User: The target is an HTH asnC-type domain-containing protein from the TACK group: MYRDKTDEKILEFLQKDSRESFVEIGKKLKLSESAIRRRVKNMVDNGTIEKFTVQVGEANSTSAIVLVSVDSSIDTSKVSTKLTKLNAVKTVYEITGQYDICVIVRAPNITEINKCIDDLRKIPGVIDTNTVIILKTIT

The starting binder is a nanobody, numbered sequentially along its chain: EVQLVESGGGLVQAGGSLRLSCAASGSISSILAMGWYRQAPGKQRVVVASISRFGNIIYSNSVKGRFTISRDNAKNTVYLQMNSLKPEDTAVYYCWLRGPGKLDYWGQGTQVTVSS

Predicted structure:
């Protein structure tokens, strides 16, 4: 998607601090608050900005990456769709390489991670899994 | 390094039954899935049934309810019970084994012919 330079700069400011006021962004770009607000609204409406959200600290939780191989005779997307319905599954990526799907799982503890993996392995088309426990996340 | 030996093919009348078996031998470090594909003359080889190391099973729509796949892990052997056979099931049936790294192994194939 083609974006103008002003919208790109607005996105850069918001990606650094999404609570920065439109007045302050406008001062930096020599635009009015209303011009900034209109551009942001348009970017939300057209999907350039997908959502505003918060990142919450998650003490006492365990995360894992689960790599999944799918039987070549079945549509990978059918497996991916079923994976999204598992409680502990946060994100599903269809990938290239030796595996077909990368799943991000988060749960209160290792026991619950293992229960998720057991359920995942029951999905028709899943022929292999490789679980990598995330020890630390650095942002 | 892996060898697949099929048996149980042959000629049968429509409505009849056959049981295929396939034994894997050789340097078998890991078996992720086993199953059967078939190839009719002039057509591409297509899946019939497979069973994963976790025991989950896939059937093609054309055989569902008529064919049953099973395995004996101690013998590294997979079986295909084919019931209510139709002339359109006529094909060469190939045993298939998926190893690590997306490596596929194939048997030499066994002819199944279903006559009316």
């Amino acid at each position: 998607m083609y974006r103008d330079k002003t919208d790109e700069k607005i996105l850069e400011f918001l990606q650094k601090d999404s609570r920065e006021s439109f007045v302050e962004i406008g001062k930096k770009l020599k635009l009015s608050e209303s011009a900034i607000r209109r551009r942001v609204k348009n970017m939300v409406d057209n999907g350039t900005i997908e959502k505003f959200t918060v990142q919450v600290g998650e003490a006492n939780s365990t995360s894992a990456i689960v790599l999944v191989s799918v039987d070549s005779s079945i549509d990978t997307s059918k497996v991916s769709t079923k994976l999204t319905k598992l409680n502990a599954v946060k994100t599903v990526y269809e990938i290239t390489g030796q595996y077909d799907i990368c799943v991000i799982v988060r749960a209160p503890n290792i026991t619950e991670i293992n229960k998720c993996i057991d359920d995942l392995r029951k999905i028709p088309g899943v022929i292999d899994t490789n679980t990598v426990i995330i020890l630390k996340t650095i942002t | 390094e892996v060898q697949l030996v099929e048996s149980g093919g042959g000629l049968v009348q429509a409505g009849g039954s056959l049981r295929l078996s396939c034994a894997a031998s050789g340097s078998i470090s890991s078996i992720l899935a086993m199953g059967w594909y078939r190839q009719a003359p002039g057509k591409q080889r297509v899946v019939v049934a497979s069973i994963s190391r976790f025991g989950n099973i896939i059937y093609s729509n054309s055989v569902k309810g008529r064919f049953t796949i099973s395995r004996d892990n101690a013998k590294n052997t997979v079986y295909l019970q084919m019931n209510s056979l139709k002339p359109e099931d006529t094909a060469v049936y190939y045993c298939w084994l998926r190893g690590p790294g997306k490596l596929d192994y194939w048997g030499q194939g066994t002819q199944v012919t279903v006559s009316s």

How does it sit?

Advisor: Mostly on CDR2. Binder F54 lies against target R121 and V126 through T129, while binder N56 hydrogen bonds to the backbone nearby. Binder A33 and S52 meet target I127, and binder L32 and R53 meet target D128. Binder V47, S50 and I58 cover the target's D71 to I74 loop, and K102 in CDR3 reaches target G97, Q98 and D100. All structures and outcomes here are computed, not measured.

User: What does G101K do in the first round?

Advisor: It ranks about the same and is not kept. The CDR3 glycine only grazes target Q98, and lysine rests against it more fully, without apparent benefit.

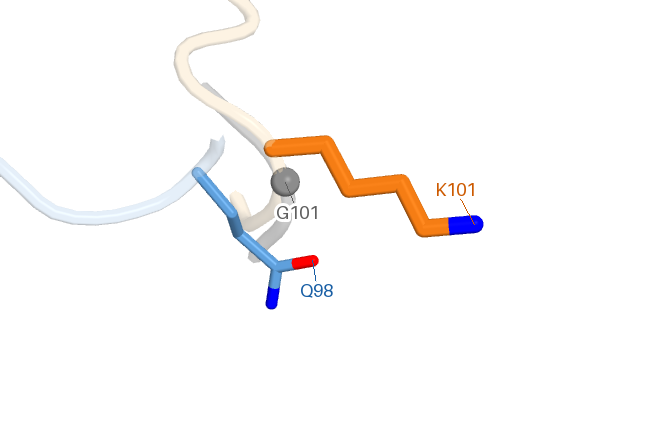
G101K beside target Q98, with the old residue gray, the new side chain orange and the target blue. Each close-up shows one of several predicted models, with close polar atoms joined by dashes; the text follows the consensus of the predictions, so the two can differ.

User: And S52V?

Advisor: It ranks far worse than the start. In CDR2, S52 sits against target I127, but with valine the nanobody has no reliable placement. Valine is more hydrophobic, yet its branched shape may not fit here.

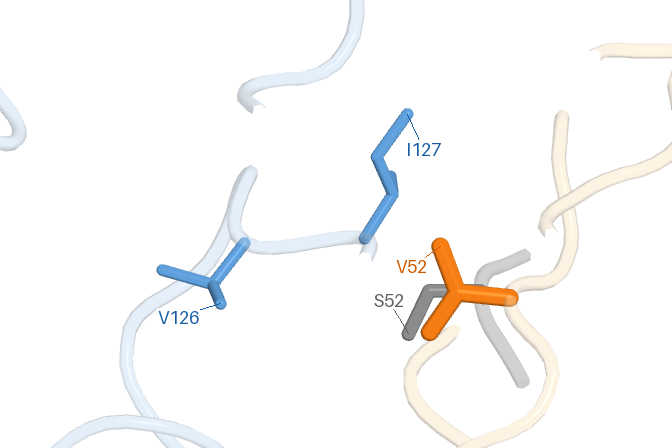
S52V with target V126 and I127.

User: What about A33F with R53Y?

Advisor: The modelled interface deteriorates sharply. Binder A33 touches target I127 and binder R53 forms a salt bridge with target D128, whereas the variant's position is uncertain. Either ring could crowd this strand.

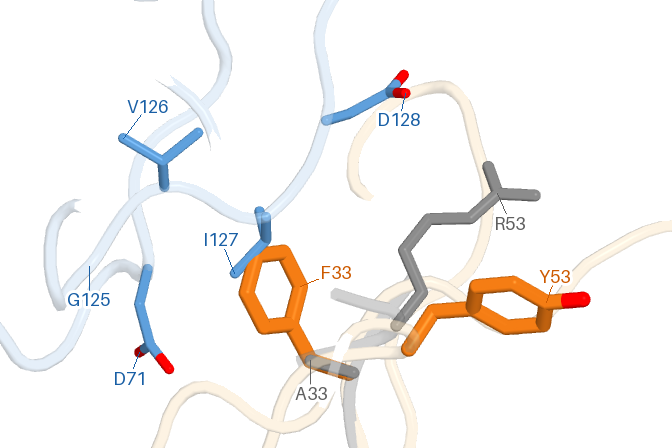
A33F and R53Y laid onto the earlier pose, near target D71, I127 and D128.

User: How do L32M and R53M fare?

Advisor: They are predicted to weaken binding greatly. Both original residues contact target D128, and no dependable pose remains. Methionine offers that aspartate no good polar partner, though the CDR1 edit at 32 may also contribute.

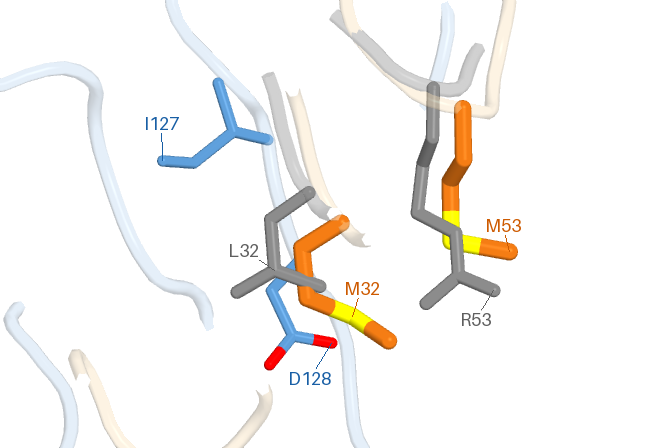
L32M and R53M beside target I127 and D128.

User: What happens with F54N and N56F?

Advisor: This CDR2 swap ranks far worse, leaving the docking unresolved. It removes the ring lying along target R121 and V126 through T129, and the amide bonding to the backbone of target R121, I123 and V126. Those roles are probably not interchangeable.

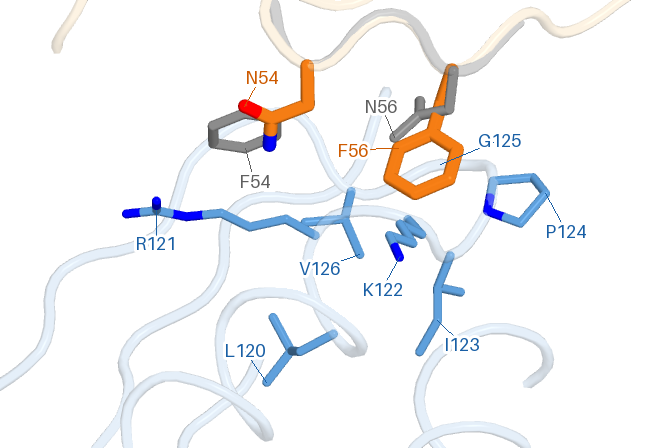
F54N and N56F laid onto the earlier pose, with target L120 through V126.

User: And S50H with I58K?

Advisor: Expect a much weaker binder. In CDR2, S50 hydrogen bonds to target D71, and I58 leans on target D71 and I74. Histidine and lysine might seem suited to an aspartate, but no convincing complex emerges, perhaps because shape matters more here than charge.

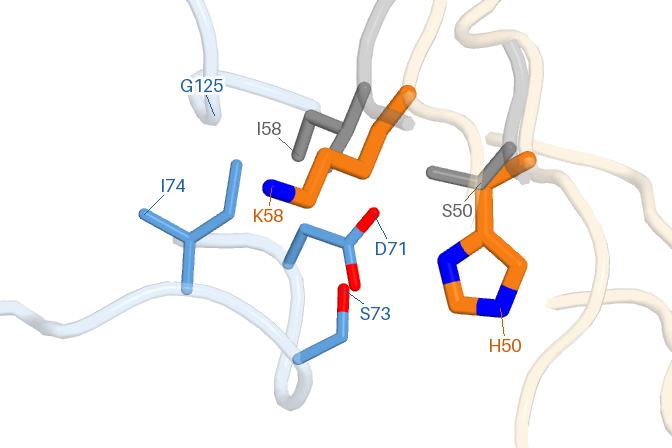
S50H and I58K near target D71, S73 and I74.

User: What does G101L do?

Advisor: The ranking is essentially unchanged, so glycine stays. Like lysine, leucine makes fuller contact with target Q98, suggesting that this contact alone is worth little.

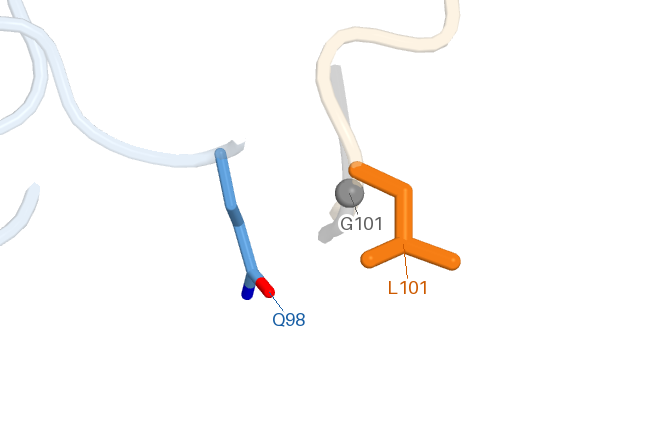
G101L beside target Q98.

User: How about L32H with S50Y?

Advisor: The pair ranks far worse, and the start remains the best design so far. Leucine's contact with target D128 and serine's hydrogen bond to target D71 give way to an uncertain pose. Both rings tried at binder position 50 may be too large, although neither is tested alone.

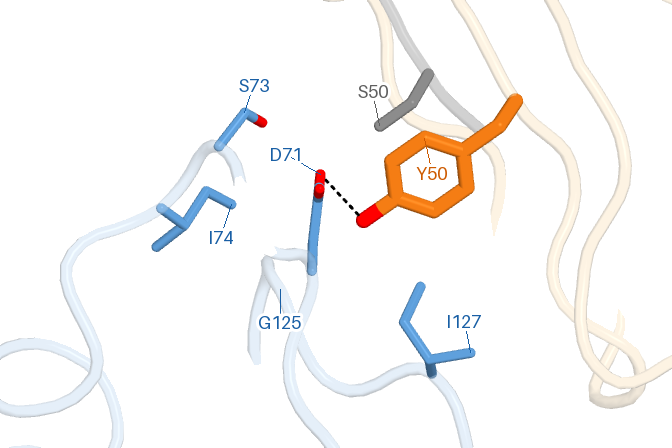
S50Y among target D71, S73, I74 and I127.

User: What comes of F54Y with G101Y?

Advisor: The modelled interface improves, making this the best design so far. Binder Y54 still lies against target R121, I127 and D128, and now hydrogen bonds to target T129, including its backbone. Binder Y101 rests on target Q98, as lysine and leucine do without gain. The added hydroxyl at 54 is therefore the likelier cause, but this round does not isolate it.

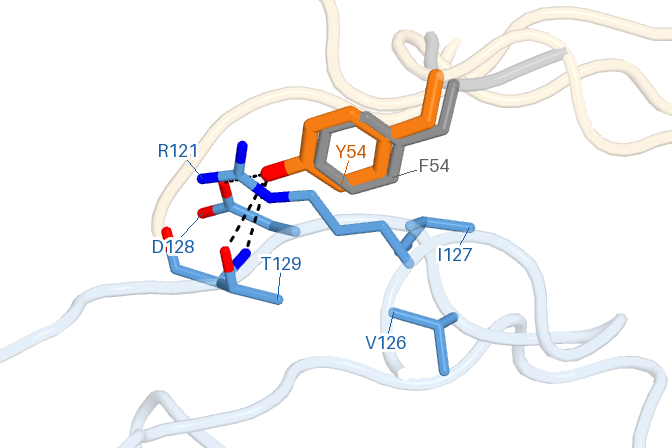
F54Y with target R121 and V126 through T129.

User: And R53Q on that design?

Advisor: It is predicted to strengthen binding and is carried forward. Arginine touches target I127 and pairs with the charge of target D128. Glutamine instead hydrogen bonds to both that aspartate and the I127 backbone. Position 53 apparently needs no charge, and a shorter amide may match this strand better.

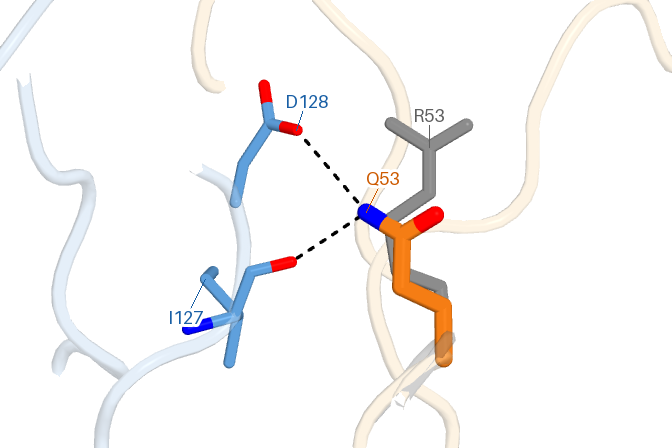
R53Q beside target I127 and D128.

User: What about I58Y with K102M?

Advisor: They rank far below the best design so far, with no trustworthy pose. Binder I58 nestles among target D71, I74, P124 and G125. Binder K102 hydrogen bonds to the target's G97 backbone, lies along Q98 and forms a salt bridge with D100. Added bulk at 58 or lost charge at 102 could be responsible.

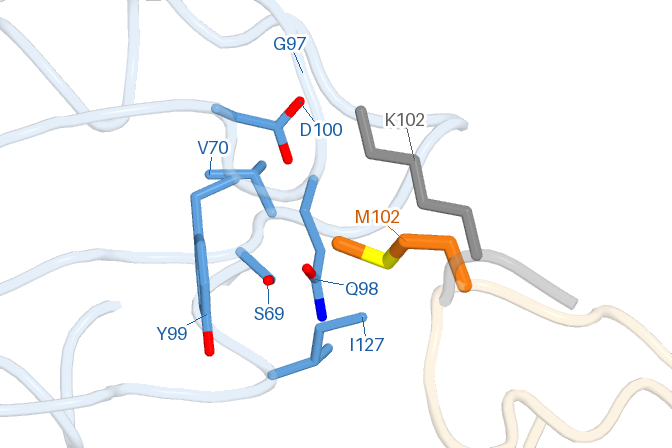
K102M near target G97 through D100.

User: And K102L alone?

Advisor: The modelled interface deteriorates severely and the placement becomes unreliable, so lysine stays. Leucine can neither pair with target D100 nor donate a side-chain hydrogen bond to target G97, which suggests that lysine's charged tip is an anchor.

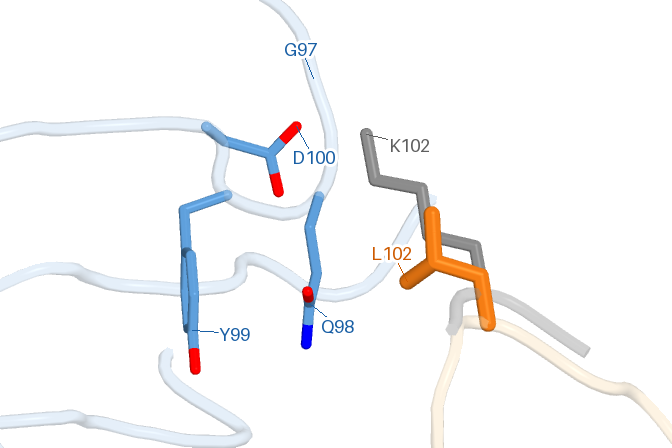
K102L with target G97, Q98, Y99 and D100.

User: What do S30K and G99A do?

Advisor: The result is expected to be a stronger binder and becomes the best design so far. In CDR1, S30 has no lasting target contact, while K30 forms a salt bridge with target D128. Position 99 in CDR3 makes no consistent contact before or after. The new charge pair is a plausible cause, though alanine could help by stiffening its loop.

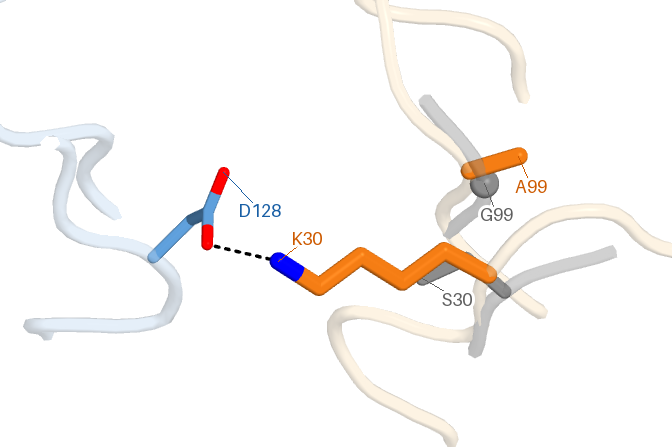
S30K and G99A with target D128.

User: How does Y54R fare?

Advisor: It ranks far worse and is dropped. Tyrosine here lies against target R121, I127 and D128, hydrogen bonding to R121 and the T129 backbone. Arginine yields no settled pose, possibly because it removes the ring and brings a like charge near target R121.

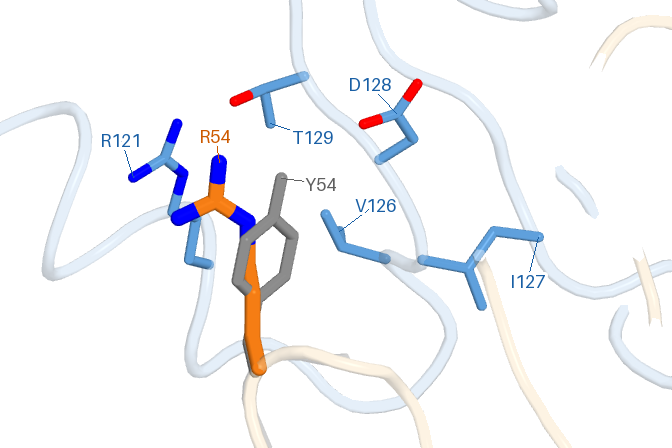
Y54R laid onto the earlier pose, with target R121 and V126 through T129.

User: And L32F with R98T?

Advisor: Binding is predicted to weaken greatly, so neither is kept. Binder L32 rests on target I127 and D128, while R98 in CDR3 only brushes target V70, S72 and I127. The variant cannot be placed reliably. Phenylalanine may crowd the strand, or arginine may support its own loop, but the contacts do not settle this.

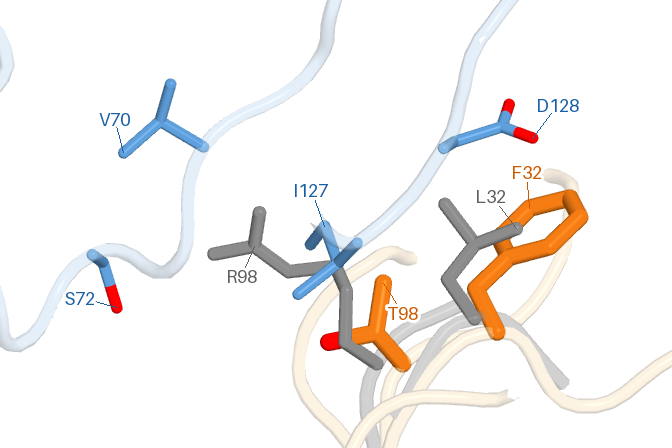
L32F and R98T laid onto the earlier pose, near target V70, S72, I127 and D128.

User: Which design is best overall?

Advisor: The one carrying S30K, R53Q, F54Y, G99A and G101Y: EVQLVESGGGLVQAGGSLRLSCAASGSISKILAMGWYRQAPGKQRVVVASISQYGNIIYSNSVKGRFTISRDNAKNTVYLQMNSLKPEDTAVYYCWLRAPYKLDYWGQGTQVTVSS

It ranks far better than the start, and its interface is predicted with moderate confidence.

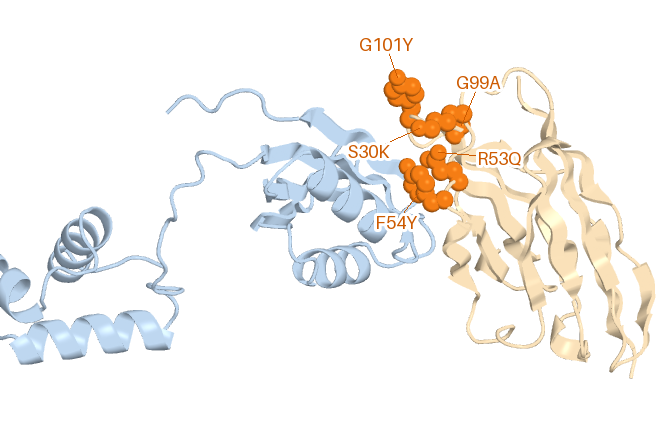
The final complex, with the target pale blue, the binder pale orange and the changed side chains as orange spheres.

User: What does this target want from a binder?

Advisor: The predictions favor a close fit and hydrogen bonds along target R121 to T129. On the binder, that means an aromatic ring at 54, with tyrosine in the best design, glutamine at 53, and asparagine retained at 56 against the target backbone. Lysine at 30 appears useful opposite target D128, and lysine at 102 seems to anchor a separate patch at target G97 and D100.

They also favor keeping binder A33, S50 and S52 small and retaining the aliphatic L32 and I58, although among these only S52 is tested alone. Binder position 101 tolerates varied side chains. The clearest things to avoid are valine at 52, arginine at 54 and leucine at 102, while the paired edits caution against added bulk facing target D71 and I127.